Designing a minibinder against bacterial guanylate kinase

The starting design is a 66-residue minibinder that lays two helices against bacterial guanylate kinase.

Target: MGKSGKLVVISGPSGAGKSTIVAEVLRRTGAAFSVSATTRKPRPGEQDGREYRFVDRAAFERMIDAGELLEWAEVFGQYYGTPAGPVREALAAGRTVVLDIDVQGGLQVHRAMPDATFVLIVPPSAETLSGRLRGRGTESPESIARRLAQARKEIETAQESGVYNDTIINDDLETAIRNVVRIVNRE

Starting binder: SDYEKKIKILKIIMQMEAESIFYFLELYLKNGGKSKLSKEDIEFIKETYKDFEKTFKKLIEVLKKM

A model of the two together, with the target as the first chain:
Amino acid sequence: MGKSGKLVVISGPSGAGKSTIVAEVLRRTGAAFSVSATTRKPRPGEQDGREYRFVDRAAFERMIDAGELLEWAEVFGQYYGTPAGPVREALAAGRTVVLDIDVQGGLQVHRAMPDATFVLIVPPSAETLSGRLRGRGTESPESIARRLAQARKEIETAQESGVYNDTIINDDLETAIRNVVRIVNRE
Amino acid sequence: SDYEKKIKILKIIMQMEAESIFYFLELYLKNGGKSKLSKEDIEFIKETYKDFEKTFKKLIEVLKKM
């Protein structure tokens, strides 16, 4: 009741089922989700403060300079980052906060908040991951090969860092969700 | 066990490395050998092989500790 909340970082390569797991974990645990800041324009149907906090580049750069981000990256010319204030406020209120970010972002968070919990979601096989990429039907074999390389490098980086102490192989989705819920609720 | 999970993850990584190479070979074979792999494609294959060799060494280290 008066204790600080728990920060849980969930990372994993595209196609490992991370987004589905995070959505169910949030629903089952009631944990707060951190809304990321981004410089990209909203897509149709997106609302500021819901999917993202949409800011311009100058505002984002001021957030960087002011140390207001737990982690950030530039991806295809757009900035993405996690505002530190809302996370710290939720933790101070005793709430569990879940971050859905890549491994590089997780390493930044670890430097800022080493007591956080770091969970890596791994696909059960290369075939499962490549099958999902092929099933989208829009990517060339060359693009799939690069996506597989990116996925494995993300897994390797997480493993070599020693930061991601909870690794979940998502073979059965319900089992993976229950395992992550257990980690989130662990004290 | 911790060793079992490590072996599973290393196996998955090695499979990804192999499949990355196979996609380029499939492209070449699909075209009946009419298009050559680019210098960038060949460099990617070479780097992926180096990564595979590194991952294999890690697997052997884990197996020796069992």

The structures and effects below come from a structural model, so they are plausible predictions that have not been checked by experiment.

The binder's first helix makes most of the contacts. Its Ile9 and Ile12 sit by a target strand and loop, Ile13 and Met16 meet target Arg152 and Ile155, Ser20 hydrogen-bonds to the backbone of target Ala145, and Tyr23 reaches target Arg134. From the second helix, Phe44 covers target Ala145 and Ala149. This is the first working design, and every mutation is in the binder.

1. Glu19Pro/Asp41Ser/Phe44Trp is a poorer predicted binder than the start. No reliable pose emerges, so the new contacts are unknown. Proline inside the main binding helix is a reasonable suspect, since it interrupts backbone hydrogen bonding.

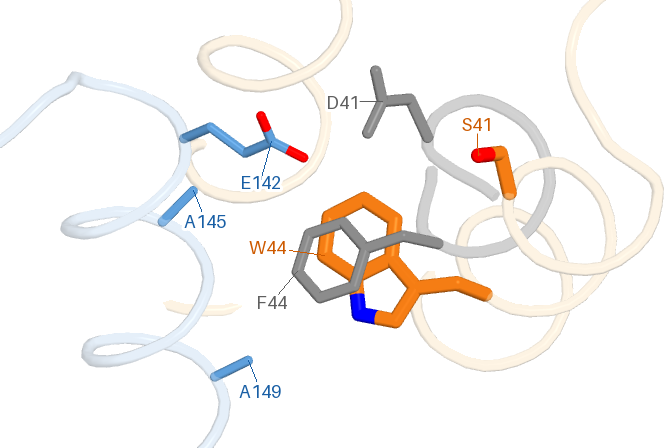
Phe44Trp and Asp41Ser, with old side chains gray and new ones orange, beside target Glu142, Ala145 and Ala149 in blue. The close-ups each come from a single predicted structure, whose polar contacts are dashed; the text goes by what most predictions agree on, which may be fewer bonds.

2. Ile9Ser/Ile12Val/Gln15Met/Ser20Ile scores far below the start and cannot be placed with confidence. Shrinking both isoleucines may loosen packing around target Thr167 and Pro124, while the new Ile20 may crowd target Ala145.

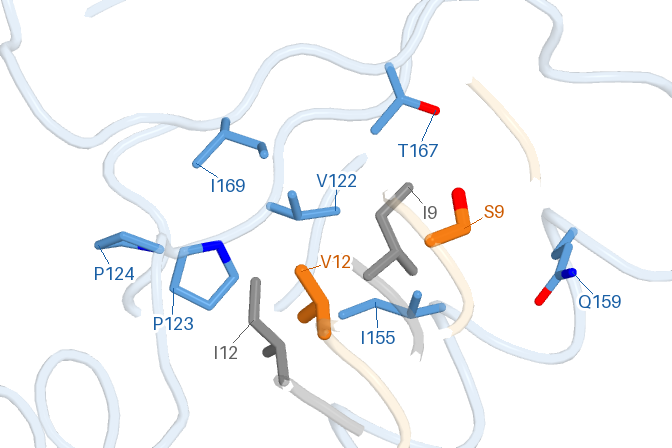
Ile12Val and Ile9Ser near target Val122, Pro124, Gln159 and Thr167.

3. With Ile12Gly/Glu17Met/Phe24Tyr, predicted affinity is lower. The pose is uncertain, but glycine removes the side chain that lay on target Pro124 and Ser125, and methionine cannot keep the salt bridge to target Arg152. Either could contribute.

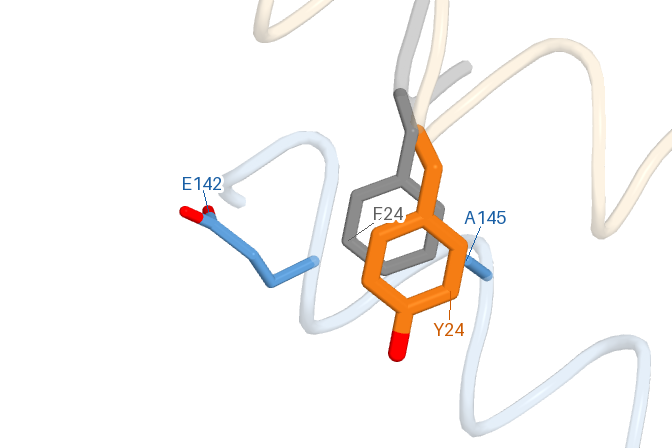
Phe24Tyr beside target Glu142 and Ala145.

4. Met16Tyr/Glu19Leu/Phe24Met/Lys54Arg is a better predicted binder and becomes the working design. Tyr16 gives up target Leu129 but adds Pro123, Leu148 and Ala151, a largely nonpolar surface suited to a ring. Leu19 replaces a negative charge near target Glu127 with packing against it and Ala126. Met24 keeps the old contacts, and Arg54 pairs with target Glu156, though near positive Arg152. No mutation can be credited alone.

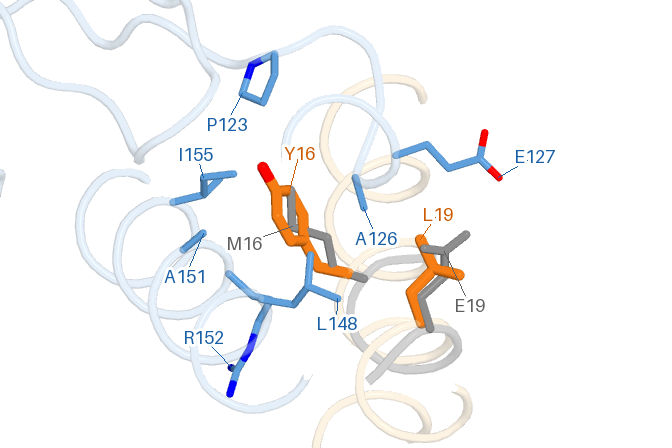
Met16Tyr and Glu19Leu among target Ala126, Glu127, Leu148 and Arg152.

5. Lys8Trp/Ser20Trp/Leu27Thr/Asp51Tyr scores far below the new working design, with no dependable placement. Ser20 was hydrogen-bonding to the backbone of target Ala145 and Ala149, so tryptophan probably has too little room there.

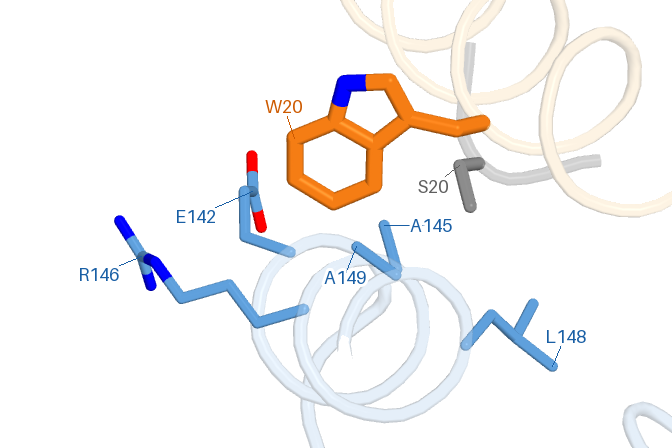
Ser20Trp facing target Ala145, Leu148 and Ala149.

6. For Ile9Ser/Tyr16Val/Lys58Arg, predicted affinity is much lower. The model settles on no clear pose. Valine is probably too short to span target Ala126 to Ile155 as tyrosine did, and serine offers little to nonpolar target Val122 and Ile169.

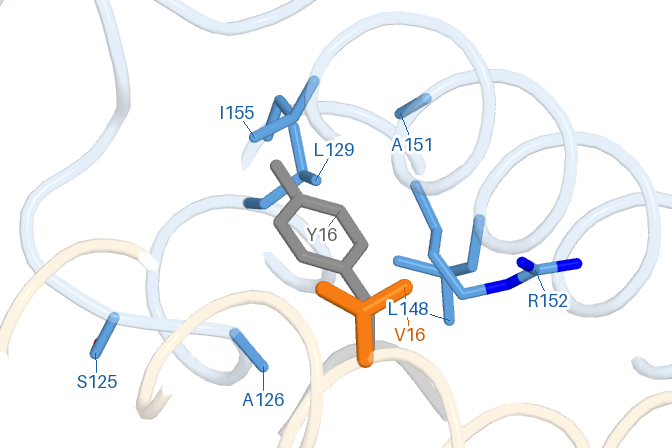
Tyr16Val with target Ala126, Leu148, Arg152 and Ile155.

7. Asp41Gln gives higher predicted affinity and is carried forward. On the second helix, aspartate formed a salt bridge with target Arg146 but sat near negative Glu142. Neutral glutamine instead rests against that glutamate and hydrogen-bonds to it. Replacing repulsion with a bond apparently outweighs losing both the salt bridge and Tyr16's contact with target Pro123.

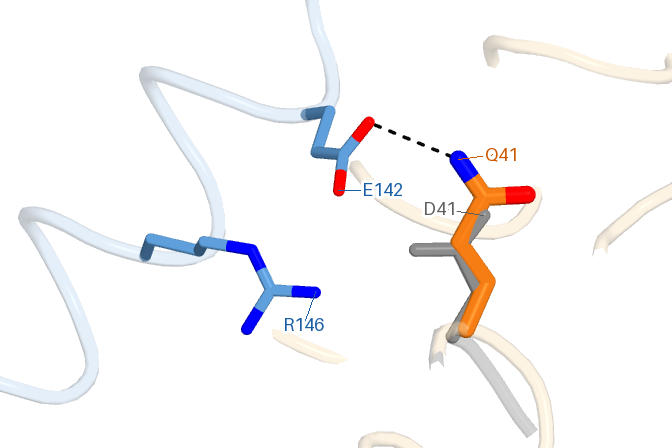
Asp41Gln with target Glu142 and Arg146.

8. Lys5Leu/Ile9Val/Asp51Leu scores above the working design and replaces it. Leu5 trades a backbone hydrogen bond to target Thr167 for packing on Thr167 and Ile169, while the smaller Val9 keeps only target Gln159. Leu51 still lies against target Arg152, without the salt bridge. Nonpolar packing may repay these losses, but the individual effects cannot be separated.

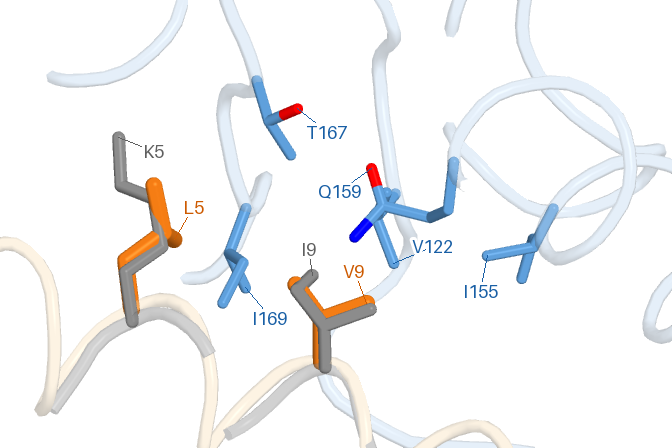
Ile9Val and Lys5Leu near target Gln159, Thr167 and Ile169.

9. Lys6Gln/Lys8Arg/Ser20Ala leaves predicted affinity about the same and is not kept. Position 6 makes no lasting contact, and Arg8 meets target Ile169 as lysine did. Ala20 loses the hydrogen bonds yet fits against target Ala145, suggesting that small size matters more here than the hydroxyl.

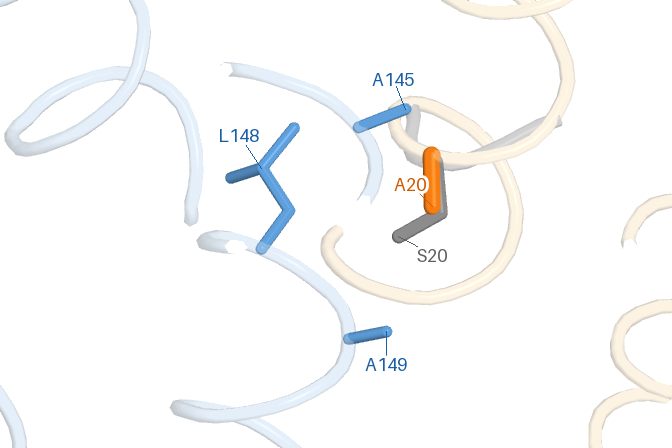
Ser20Ala opposite target Ala145, Leu148 and Ala149.

10. Lys8Met/Leu19Asp/Ser20Asn/Gln41Gly is a much poorer predicted binder, and its position on the target is unresolved. Aspartate would return a negative charge beside target Glu127, glycine cannot make glutamine's bond to target Glu142, and asparagine may be too large at position 20.

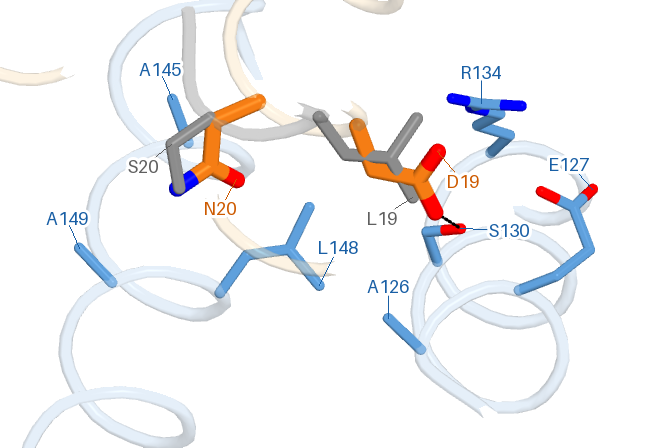
Leu19Asp and Ser20Asn near target Ala126, Glu127, Ala145 and Ala149.

11. Ile12Phe/Gln15Asn/Tyr23Ile/Glu40Gln scores far below the working design. Without a trustworthy pose, the cause stays open. Phenylalanine may fit badly by target Val122 and Pro124, and Ile23 cannot make tyrosine's hydrogen bond to target Arg134.

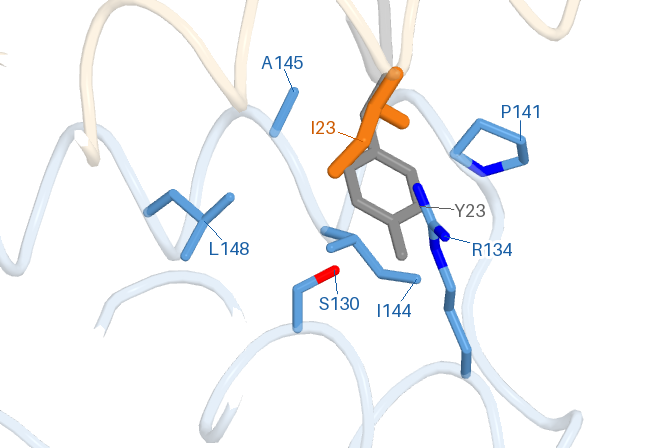
Tyr23Ile beside target Arg134, Pro141 and Ile144.

12. Leu5Gln/Ser20Thr/Tyr23Thr scores roughly level with the working design, which stays. Gln5 hydrogen-bonds to the backbone of target Thr167, and Thr20 rests on target Ala145. Thr23 covers less surface than tyrosine but still bonds to target Arg134. New contacts may compensate: binder Glu26 pairs with that arginine, while binder Leu19 and Leu27 reach target Leu148 and Pro141, respectively.

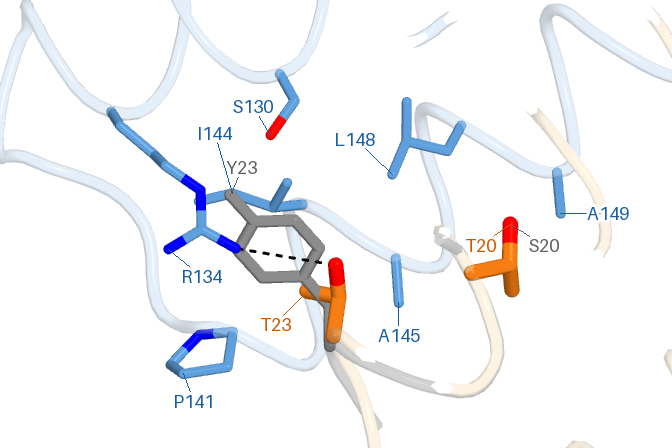
Tyr23Thr and Ser20Thr with target Arg134, Pro141, Ile144 and Ala145.

13. With Leu5Tyr/Glu40Val/Phe44His, predicted affinity is far lower. Tyr5 keeps leucine's partners, and position 40 was already peripheral. His44, however, only grazes target Ala145, where phenylalanine covered Ala145, Arg146 and Ala149. Binder Ser20, Tyr23 and Gln41 also lose contacts with that target helix, making position 44 the likeliest cause.

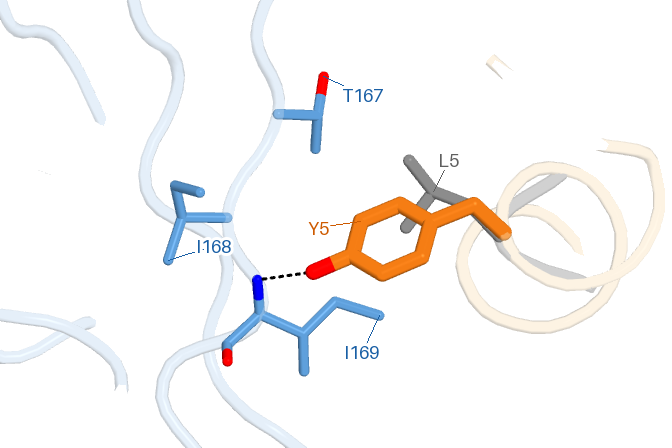
Leu5Tyr along target Thr167, Ile168 and Ile169.

14. Val9Ile/Tyr16Phe/Tyr23Arg/Gln41Met is a poorer predicted binder. Ile9 and Phe16 touch more of the target, so their contacts do not explain it. Arg23 pairs with target Glu127 but brings positive charge near Arg134, Met41 lacks the hydrogen bond to target Glu142, and Leu5 slips off target Thr167. These costs may exceed the gains.

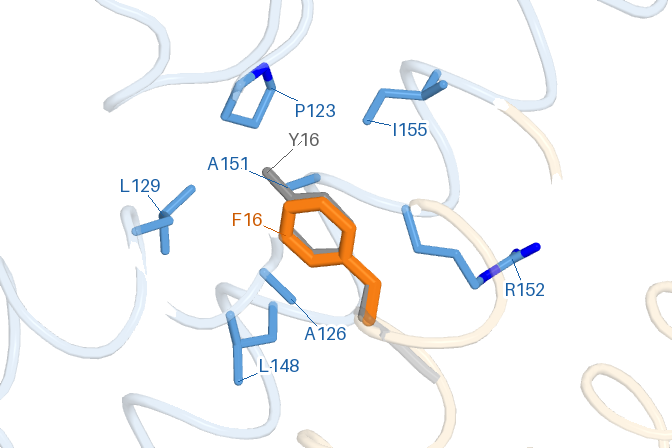
Tyr16Phe among target Pro123, Leu129, Leu148 and Ile155.

15. Leu5Ile/Gln15Met/Glu17Tyr/Phe44Met scores far below the working design. This candidate finds no convincing arrangement. It removes Gln15's hydrogen bond to the backbone of target Ala126, Glu17's salt bridge to target Arg152 and the Phe44 ring, any of which could matter.

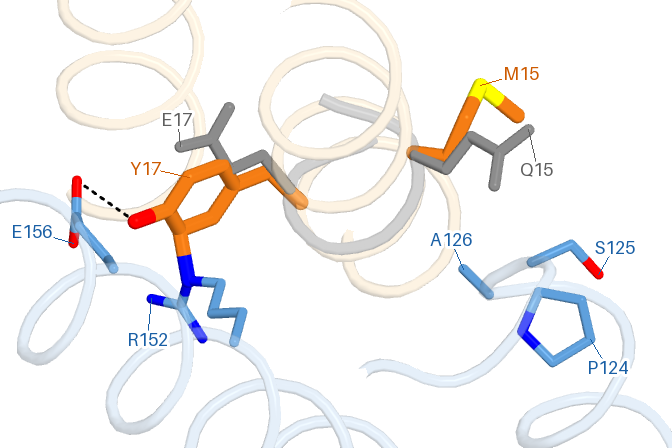
Glu17Tyr and Gln15Met near target Ser125, Ala126, Arg152 and Glu156.

16. Ile13Trp/Tyr16Leu/Ser20Met/Met24Tyr has much lower predicted affinity. How it would sit is unclear, but extra bulk at positions 13, 20 and 24 could push the binder off the target helix bearing Ala145 and Arg152, while Leu16 gives up tyrosine's reach.

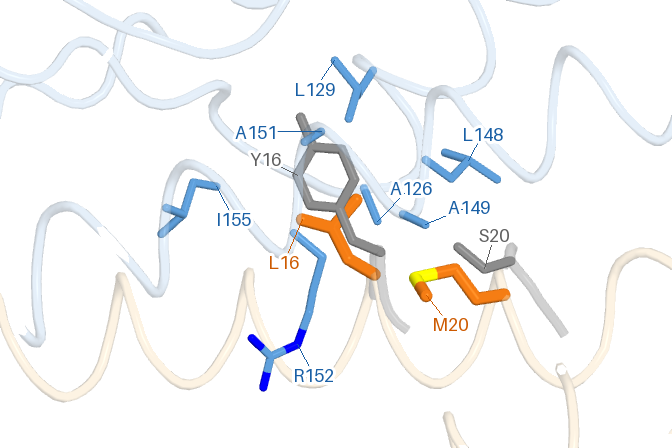
Tyr16Leu and Ser20Met facing target Leu148, Ala149, Arg152 and Ile155.

17. Thr48Asn makes essentially no difference to predicted affinity and is not adopted. Threonine had no persistent target contact and asparagine only brushes target Ala149, as expected at the edge of an interface.

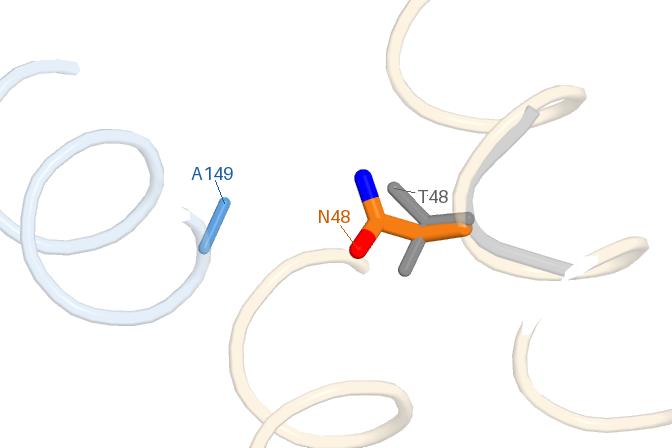
Thr48Asn near target Ala149.

The best design is candidate 8, a far better predicted binder than the start. It carries Lys5Leu/Ile9Val/Met16Tyr/Glu19Leu/Phe24Met/Asp41Gln/Asp51Leu/Lys54Arg.

Final binder: SDYELKIKVLKIIMQYEALSIFYMLELYLKNGGKSKLSKEQIEFIKETYKLFERTFKKLIEVLKKM

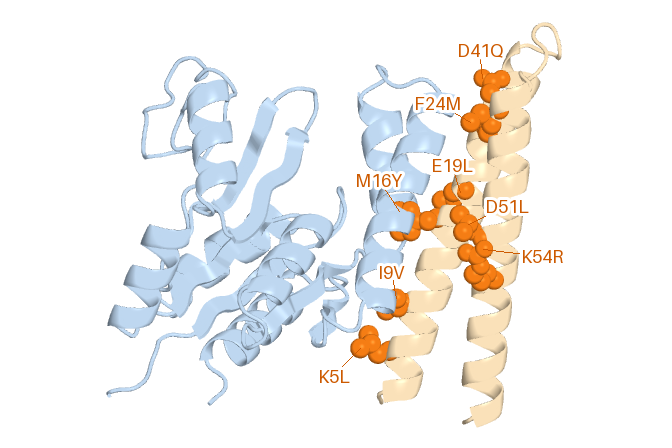
The final complex, with the target pale blue, the binder pale orange and side chains that differ from the start as orange spheres.

The predictions favor a mostly nonpolar stripe along the binder's first helix. Leu5, Val9 and Ile12 cover the region around target Val122, Gln159 and Ile169. Ile13 and a large ring, Tyr16, meet target Arg152 and Ile155, and uncharged Leu19 lies beside target Glu127. Position 20 appears to need a small residue: serine, alanine or threonine. Position 23 seems best able to contribute when it hydrogen-bonds to target Arg134, as tyrosine and threonine do.

On the second helix, they favor phenylalanine at 44 over target Ala145 and Ala149, and neutral, hydrogen-bonding glutamine at 41, the only gain traced to a single mutation. Salt bridges remain from binder Glu17 to target Arg152, and from binder Lys58 to target Glu156 and Glu160.

The predictions argue against bulk at 20, proline or an acid at 19, aliphatic replacements for Tyr16, serine at 9, and replacing Ile12, Glu17 or Phe44. These cautions all come from combined mutations, so each remains an inference.